# Swaps in a minibinder against a Thermanaeromonas DUF370 domain-containing protein

Target: MYLHIGGEIVIPLREIVAILDYEKALRSPANKEFLSSKAKAPQGVKSCIVTKDNKVFYSPISSLTLARRAESFTHRYIAAENYL

Starting binder, 82 residues: MSKKEKKEEIKKELLSILSEEEGEESAEEAAASSALAEAITPALEALLEGFAEVANPDLSDFSPETQRKIKEVFIKAKKLLQ

Backbone model:
Amino acid sequence: MYLHIGGEIVIPLREIVAILDYEKALRSPANKEFLSSKAKAPQGVKSCIVTKDNKVFYSPISSLTLARRAESFTHRYIAAENYL
Amino acid sequence: MSKKEKKEEIKKELLSILSEEEGEESAEEAAASSALAEAITPALEALLEGFAEVANPDLSDFSPETQRKIKEVFIKAKKLLQ
Repeated sequence: MYLHIGGEIVIPLREIVAILDYEKALRSPANKEFLSSKAKAPQGVKSCIVTKDNKVFYSPISSLTLARRAESFTHRYIAAENYL
Repeated sequence: MSKKEKKEEIKKELLSILSEEEGEESAEEAAASSALAEAITPALEALLEGFAEVANPDLSDFSPETQRKIKEVFIKAKKLLQ
């Protein structure tokens, strides 16, 4: 099961830890520190995908949209907020 | 107890769970679990701040008991935001 994040890039769902809103993540001290150690985001990025090997992938697709795509393949242990 | 205090308790619970998992292992196994722990900590922080959607991640680098405890922490965080 794979998540398409744009630009013909796919990530295995089992590798995904979190999908962050990019702009809001930069406002959080912990997330800003985490992201500062990663590659610089290109223009137009809306979301960051954090994987279990501690890597970040950037996507022009919103975190809400990517989460809805991922939810169709997985059980929701914390996904109640995804049905807003 | 305030939401701010509850969020801090949840963060402390995660850190406690992750510290218990770091037993003596090979360098390769320690690197894998450390990378996952480093990714999970900011993910919980982002969830508590309301700007992350967290998928059901593969936690197989942790013991089954630790996997269950981490999942419960994220469920607590989600419920707190409701």

In the starting complex, the binder's second helix lay against target Ala30, Phe34 and Lys52 to Asn54. A short binder strand and its flanking loops made backbone hydrogen bonds to target Arg14, Ile19 and Asp21, while binder Asp58 and Asp61 formed salt bridges with target Lys52. Nothing was tested at the bench: all structures and effects on binding were computed.

Each trial applied one or more swaps to the best design so far, called the incumbent.

## 1. L47S+E53D

L47S+E53D was expected to weaken binding. Binder Leu47, in the second helix, had no stable target contact, whereas strand residue Glu53 hydrogen-bonded through its backbone to target Ile19 and touched Ala67. The variant could not be placed reliably on the target. Serine may have removed internal packing, or aspartate may have suited the strand poorly, but the effects could not be separated.

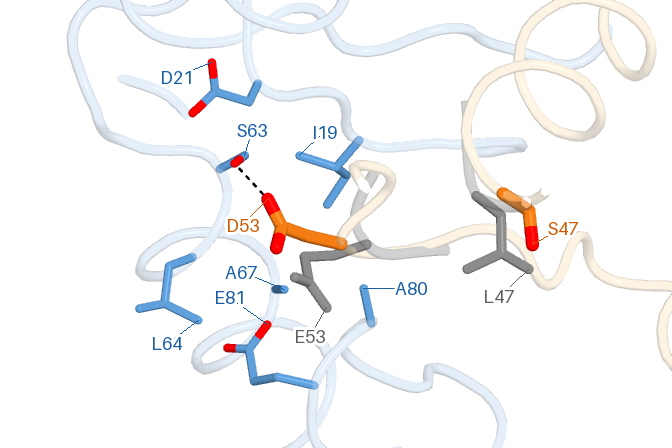
L47S+E53D near target Ile19, Ser63, Leu64 and Ala67, with old side chains gray, new ones orange and target residues blue. Here and below, any dashes link polar atoms that lie close in one sampled model; the description keeps to bonds found in a majority of the models.

## 2. L47I+N56L

The L47I+N56L variant's affinity was estimated to be lower than the incumbent's. Binder Asn56, in the loop after the strand, had rested against target Tyr77. Leucine removed its polar amide, while isoleucine introduced a β-branched side chain into the helix. No dependable bound arrangement emerged, and either swap could have been responsible.

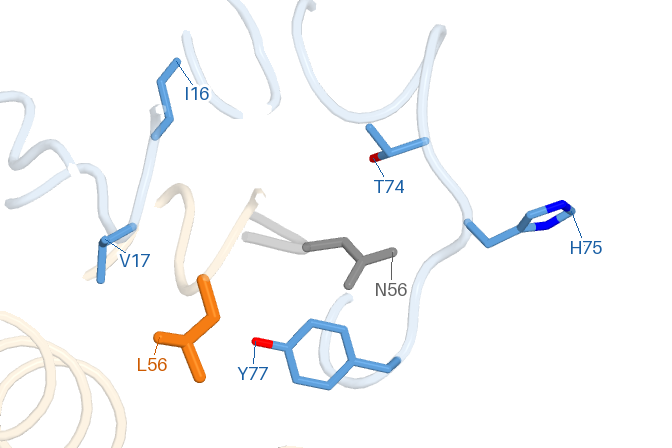
N56L laid onto the earlier design's pose, near target Ile16, Val17 and Tyr77.

## 3. F51D+E53I

With F51D+E53I, the binder was predicted to bind about as well as before. Binder Phe51, just before the strand, had touched target Lys24, Ala25, Ser28 and Asn31 and made a backbone hydrogen bond to Asp21. Aspartate kept only the Lys24 contact. Binder Ile53 preserved the contacts with target Ile19 and Ala67, and binder Ala55 gained a backbone bond to target Val17. Either the ring's contacts mattered little or gains elsewhere offset their loss.

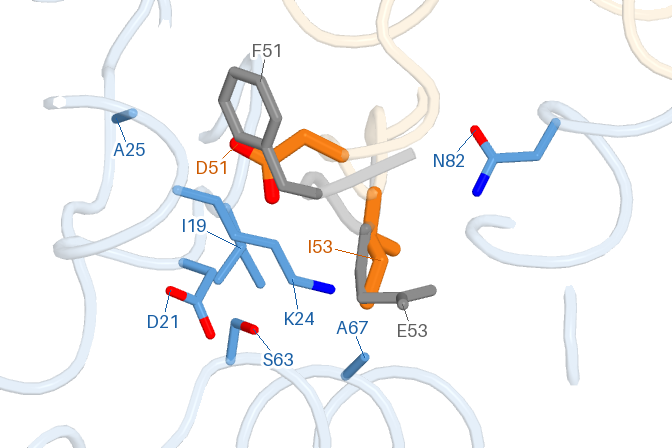
F51D+E53I with target Ile19, Asp21, Lys24, Ala25 and Ala67.

## 4. A35L+F74Y

Against the incumbent, A35L+F74Y was predicted to make little difference. In the binder's second helix, Leu35 reached target Asn54 as well as Asp53, polar partners with little to offer a hydrocarbon side chain. In its third helix, Phe74 had grazed target Ile78, and tyrosine made no lasting contact. Binder Asp58 also stopped packing against target Arg14.

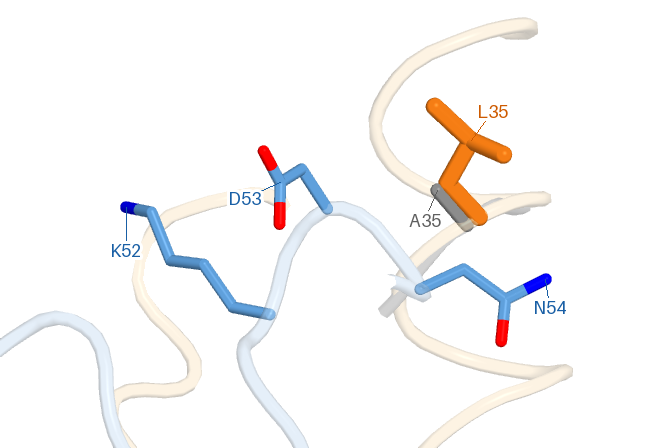
A35L beside target Lys52, Asp53 and Asn54.

## 5. E53V+L81H

E53V+L81H was expected to leave affinity essentially intact. Binder Val53 kept the contacts with target Ile19 and Ala67 and added Tyr77 and Ala79. Binder Ala52, Val54 and Ala55 gained backbone bonds to target Ala80, Ile78 and Val17, respectively, consistent with valine's preference for strands. Binder Asp58 lost its packing on target Arg14, and position 81 stayed away from the target. The extra hydrogen bonds brought no clear predicted benefit.

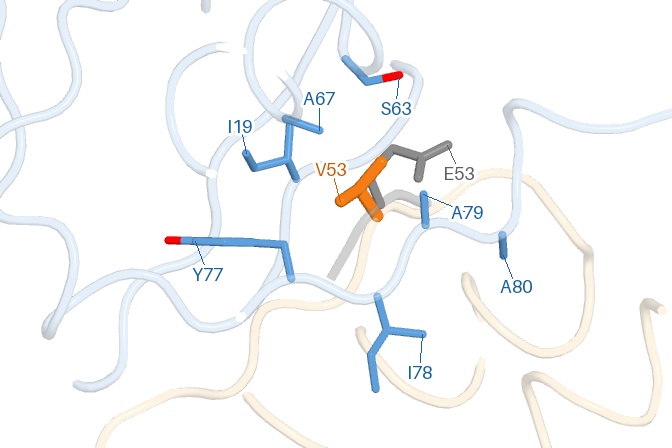
E53V among target Ile19, Ala67, Tyr77 and Ala79.

## 6. N56W

N56W was expected to weaken the complex. Tryptophan replaced the small binder loop residue that had touched target Tyr77, and the binder no longer settled convincingly on the target. Together with the leucine in trial 2, this suggested that the loop favored asparagine's polarity or backbone geometry over hydrophobic bulk.

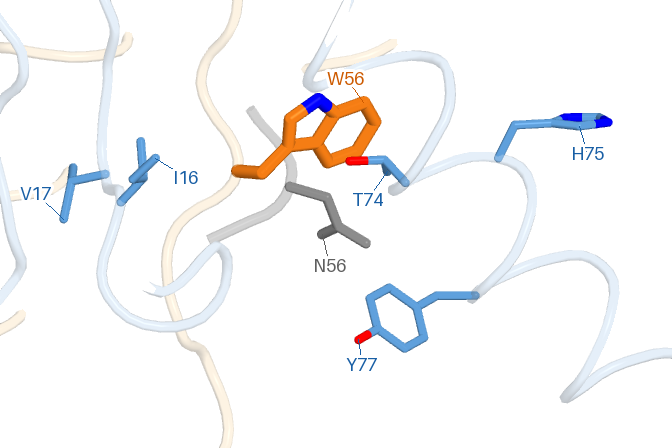
N56W near target Val17, His75 and Tyr77.

## 7. A52Q

A52Q was expected to impair binding. Binder Ala52, in the strand, had only brushed target Ile19 and Leu20, and with glutamine the binding mode became uncertain. A longer polar side chain may have been hard to accommodate so close to these hydrophobic residues.

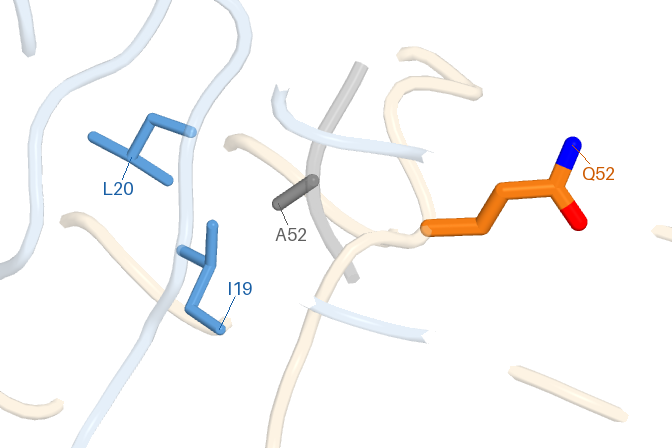
A52Q beside target Ile19 and Leu20.

## 8. A52K+V54M

The affinity of A52K+V54M was estimated to fall below the incumbent's. Both swaps lengthened binder strand residues that had made only light contact, Ala52 with target Ile19 and Leu20, and Val54 with target Val17 and Ala18. No reliable complex was obtained. The result fitted a need for a small residue at 52, although methionine may also have contributed.

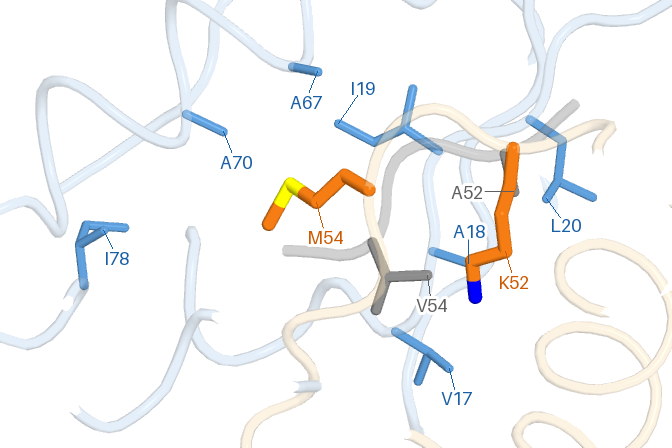
A52K+V54M along target Val17, Ala18, Ile19 and Leu20.

## 9. L36E+E45W

L36E+E45W was predicted to make the binder bind worse. In the second helix, Leu36 had packed against target Lys52 and bonded to its backbone, and Glu45 had touched target Ala30. Glutamate might have paired with the lysine, but the variant found no well-defined position on the target. Lost leucine packing and the bulk of tryptophan were both possible causes.

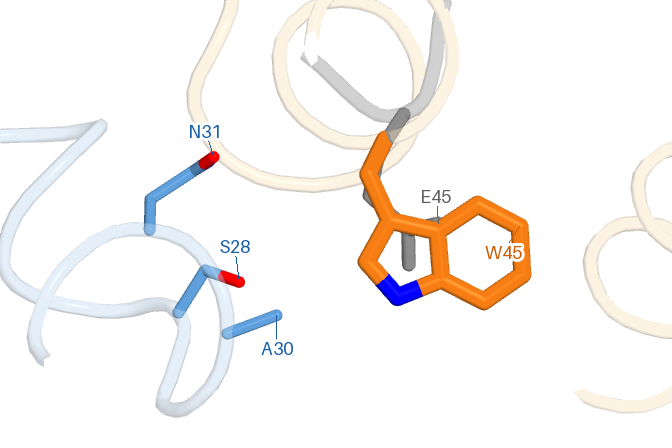
E45W near target Ser28, Ala30 and Asn31.

## 10. A39G+P57L

Against the incumbent, A39G+P57L was predicted to give a poorer binder. Binder Ala39, in the second helix, had lightly touched target Val17, Val50, Thr51 and Asn54, and loop residue Pro57 had packed on Val17. The variant's placement was unreliable. Both swaps allow more backbone freedom, so either could have loosened the surface facing target Val17.

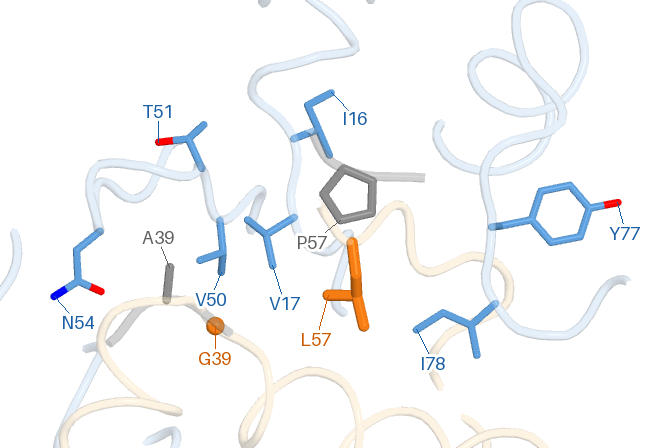
A39G+P57L around target Val17, Val50, Thr51 and Asn54.

## 11. L36Q

L36Q was expected to lower affinity. This time binder Leu36 changed alone, and again no trustworthy complex formed. Glutamine could in principle keep the backbone bond to target Lys52, so the likelier loss was leucine's nonpolar packing, against the lysine's hydrocarbon stem or within the binder.

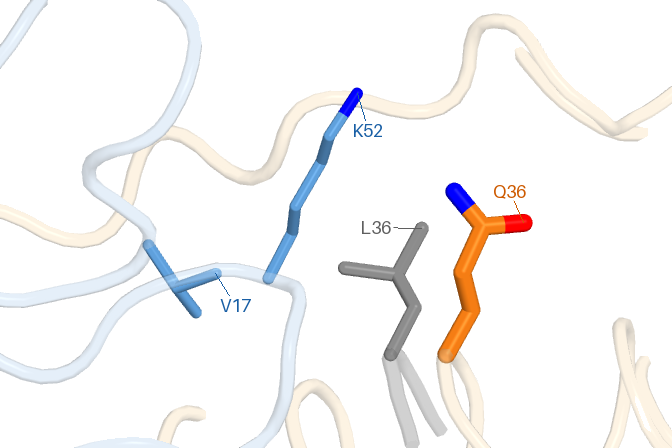
L36Q beside target Val17 and Lys52.

## 12. P42A+E53F

P42A+E53F was expected to strengthen the complex greatly, and the variant became the incumbent. Binder Phe53 kept the backbone bond to target Ile19 and spread across Ser63, Leu64 and Ala67 on a target helix. Binder Ala42 retained proline's contact with target Phe34. Binder Phe51 and Ala52 now packed on target Leu20, and Ala55 bonded to the backbone of target Val17.

The ring plausibly covered a largely nonpolar patch that glutamate, isoleucine and valine had not filled. Removing a proline may also have steadied the second helix, and neither swap was tried alone.

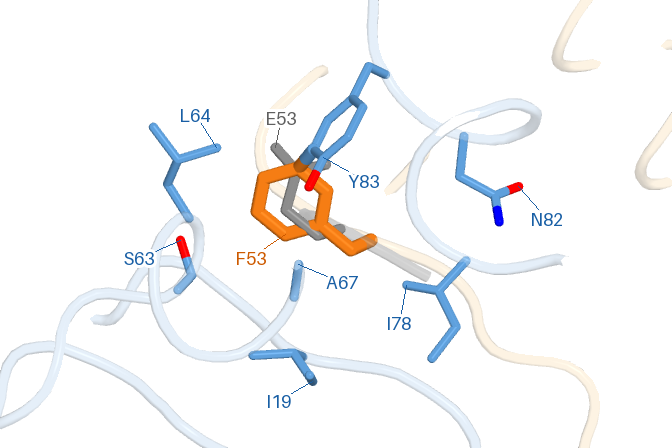
E53F with target Ile19, Ser63, Leu64 and Ala67.

## 13. E49D

E49D was expected to leave binding much as it was. Binder Glu49, at the end of the second helix, had only skimmed target Ser28, while the shorter aspartate hydrogen-bonded to it. Such a bond competes with water, which may explain why it added little. The swap was not kept here.

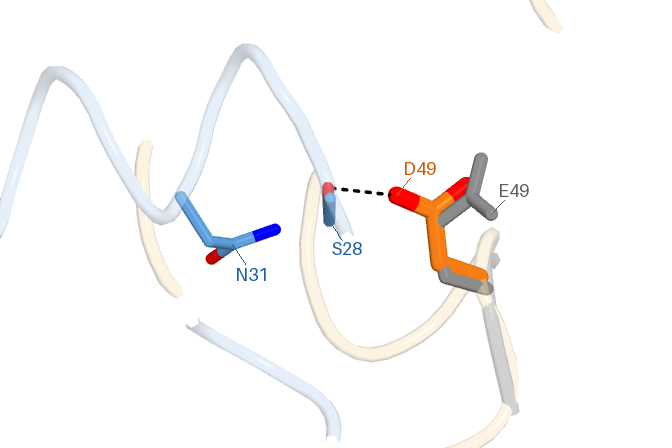
E49D near target Ser28 and Asn31.

## 14. L36F

The L36F variant's affinity was estimated to be lower than the incumbent's. Binder Phe36 kept both interactions with target Lys52 and added packing on Val17. Binder Ala42 also gained a hydrogen bond to target Asn31, and Pro57 reached target Lys52. These contacts did not explain the decline. With glutamate, glutamine and phenylalanine variants all faring worse, leucine's particular size and shape appeared to matter.

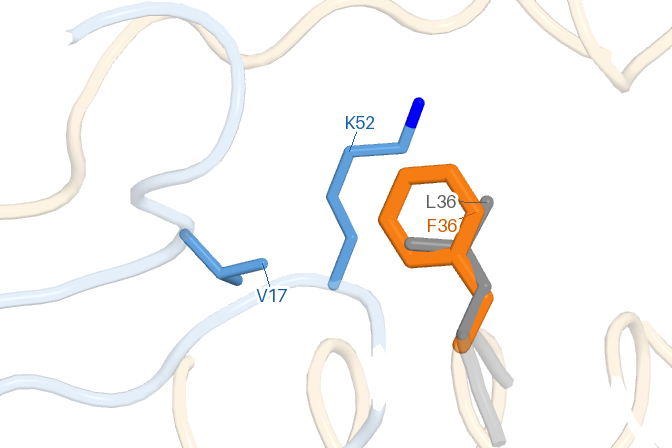
L36F beside target Val17 and Lys52.

## 15. E49D+P57Y

E49D+P57Y was predicted to make the binder bind far worse, and no credible bound arrangement remained. Since E49D alone had been neutral on the same incumbent, P57Y was the likely cause. As in trial 10, a larger residue had replaced the binder's proline against target Val17, suggesting that its compact ring shaped this loop.

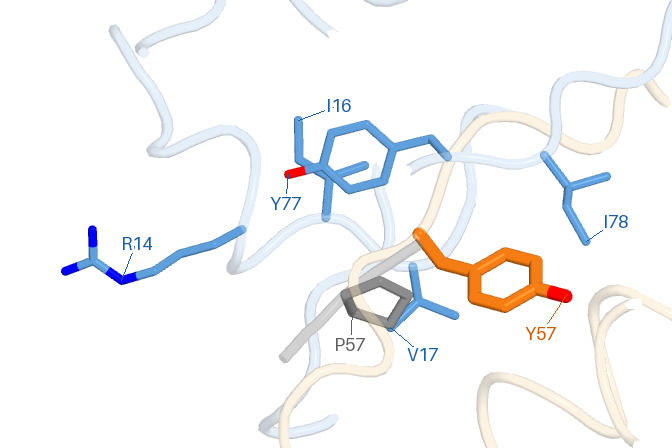
P57Y near target Arg14, Ile16, Val17 and Tyr77.

## 16. F51A

Against the incumbent, F51A was predicted to give a far better binder, and it was carried forward. Binder Ala51 kept the backbone bond to target Asp21 and the packing on Lys24, but gave up Leu20, Ala25, Ser28 and Asn31. Binder Glu49 now packed on target Ser28.

The ring may have crowded this mostly polar surface. Aspartate had also removed the ring in trial 3, without a net gain, but it came with a different residue at 53, added a negative charge near target Asp21 and lost the backbone bond.

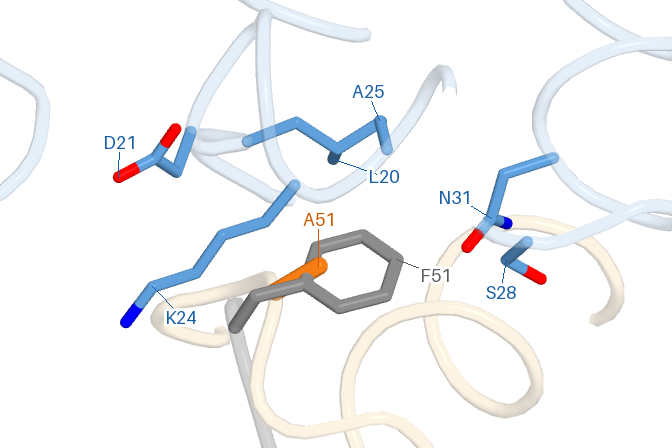
F51A among target Leu20, Asp21, Lys24, Ser28 and Asn31.

## 17. A31P+A46G

A31P+A46G was expected to leave affinity about the same. Binder position 31 did not engage the target with either side chain. Further along the second helix, Ala46 had packed on target Leu20, whereas glycine only grazed Leu20 and Asn31. Binder Ala39 and Ala55 gained packing on target Val17, and the Ala42 backbone bonded to target Asn31, but binder Lys78 lost contact with target Asn82. The incumbent stayed.

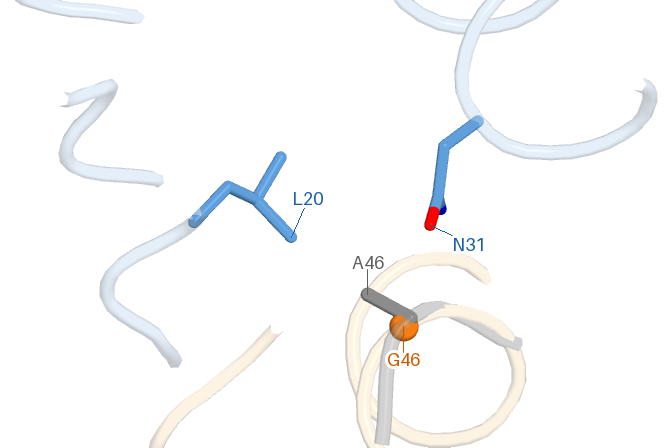
A46G beside target Leu20 and Asn31.

## 18. A46G+E49D

A46G+E49D was expected to strengthen the complex, and both swaps were kept. Binder Asp49 packed on target Ser28 and hydrogen-bonded to it. Binder Gly46 only brushed target Asn31, and both it and Ala52 lost packing on target Leu20. The new contacts with target Val17 and Asn31 seen in trial 17 reappeared.

Removing a methyl group may have let the helix settle closer, with aspartate securing its end. Each swap had appeared earlier without a gain, in different sequence contexts, so neither could be credited alone.

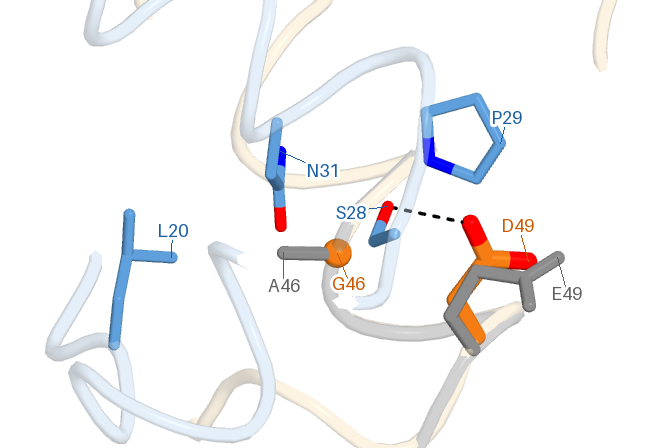
A46G+E49D with target Leu20, Ser28, Pro29 and Asn31.

## The resulting design

The best design carried P42A+A46G+E49D+F51A+E53F. It was predicted to bind far better than the starting binder, with a confidently modelled interface.

Final sequence: MSKKEKKEEIKKELLSILSEEEGEESAEEAAASSALAEAITAALEGLLDGAAFVANPDLSDFSPETQRKIKEVFIKAKKLLQ

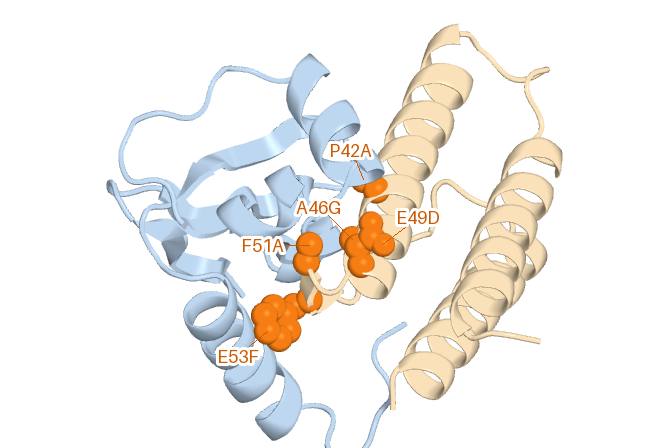
The whole final complex, with the target pale blue, the binder pale orange and side chains that differ from the start as orange spheres.

## What the target wanted

The predictions favored backbone pairing of binder residues 51, 53, 55 and 58 with target Asp21, Ile19, Val17 and Arg14, respectively. They preferred alanine at binder positions 51 and 52 and, in combination with Ala42, phenylalanine at 53 against target Ser63, Leu64 and Ala67. Along the second helix, the best design presented small residues at 39, 42 and 46 and an aspartate at 49 for target Ser28. Binder Leu36, Asp58 and Asp61 held target Lys52 through packing and salt bridges, though the two aspartates were never varied.

The predictions argued against a bulky ring at binder position 51, long polar side chains at 52, large hydrophobic residues in place of Asn56 or Pro57, and polar or aromatic replacements for Leu36. Extra contacts alone were a poor guide to predicted binding.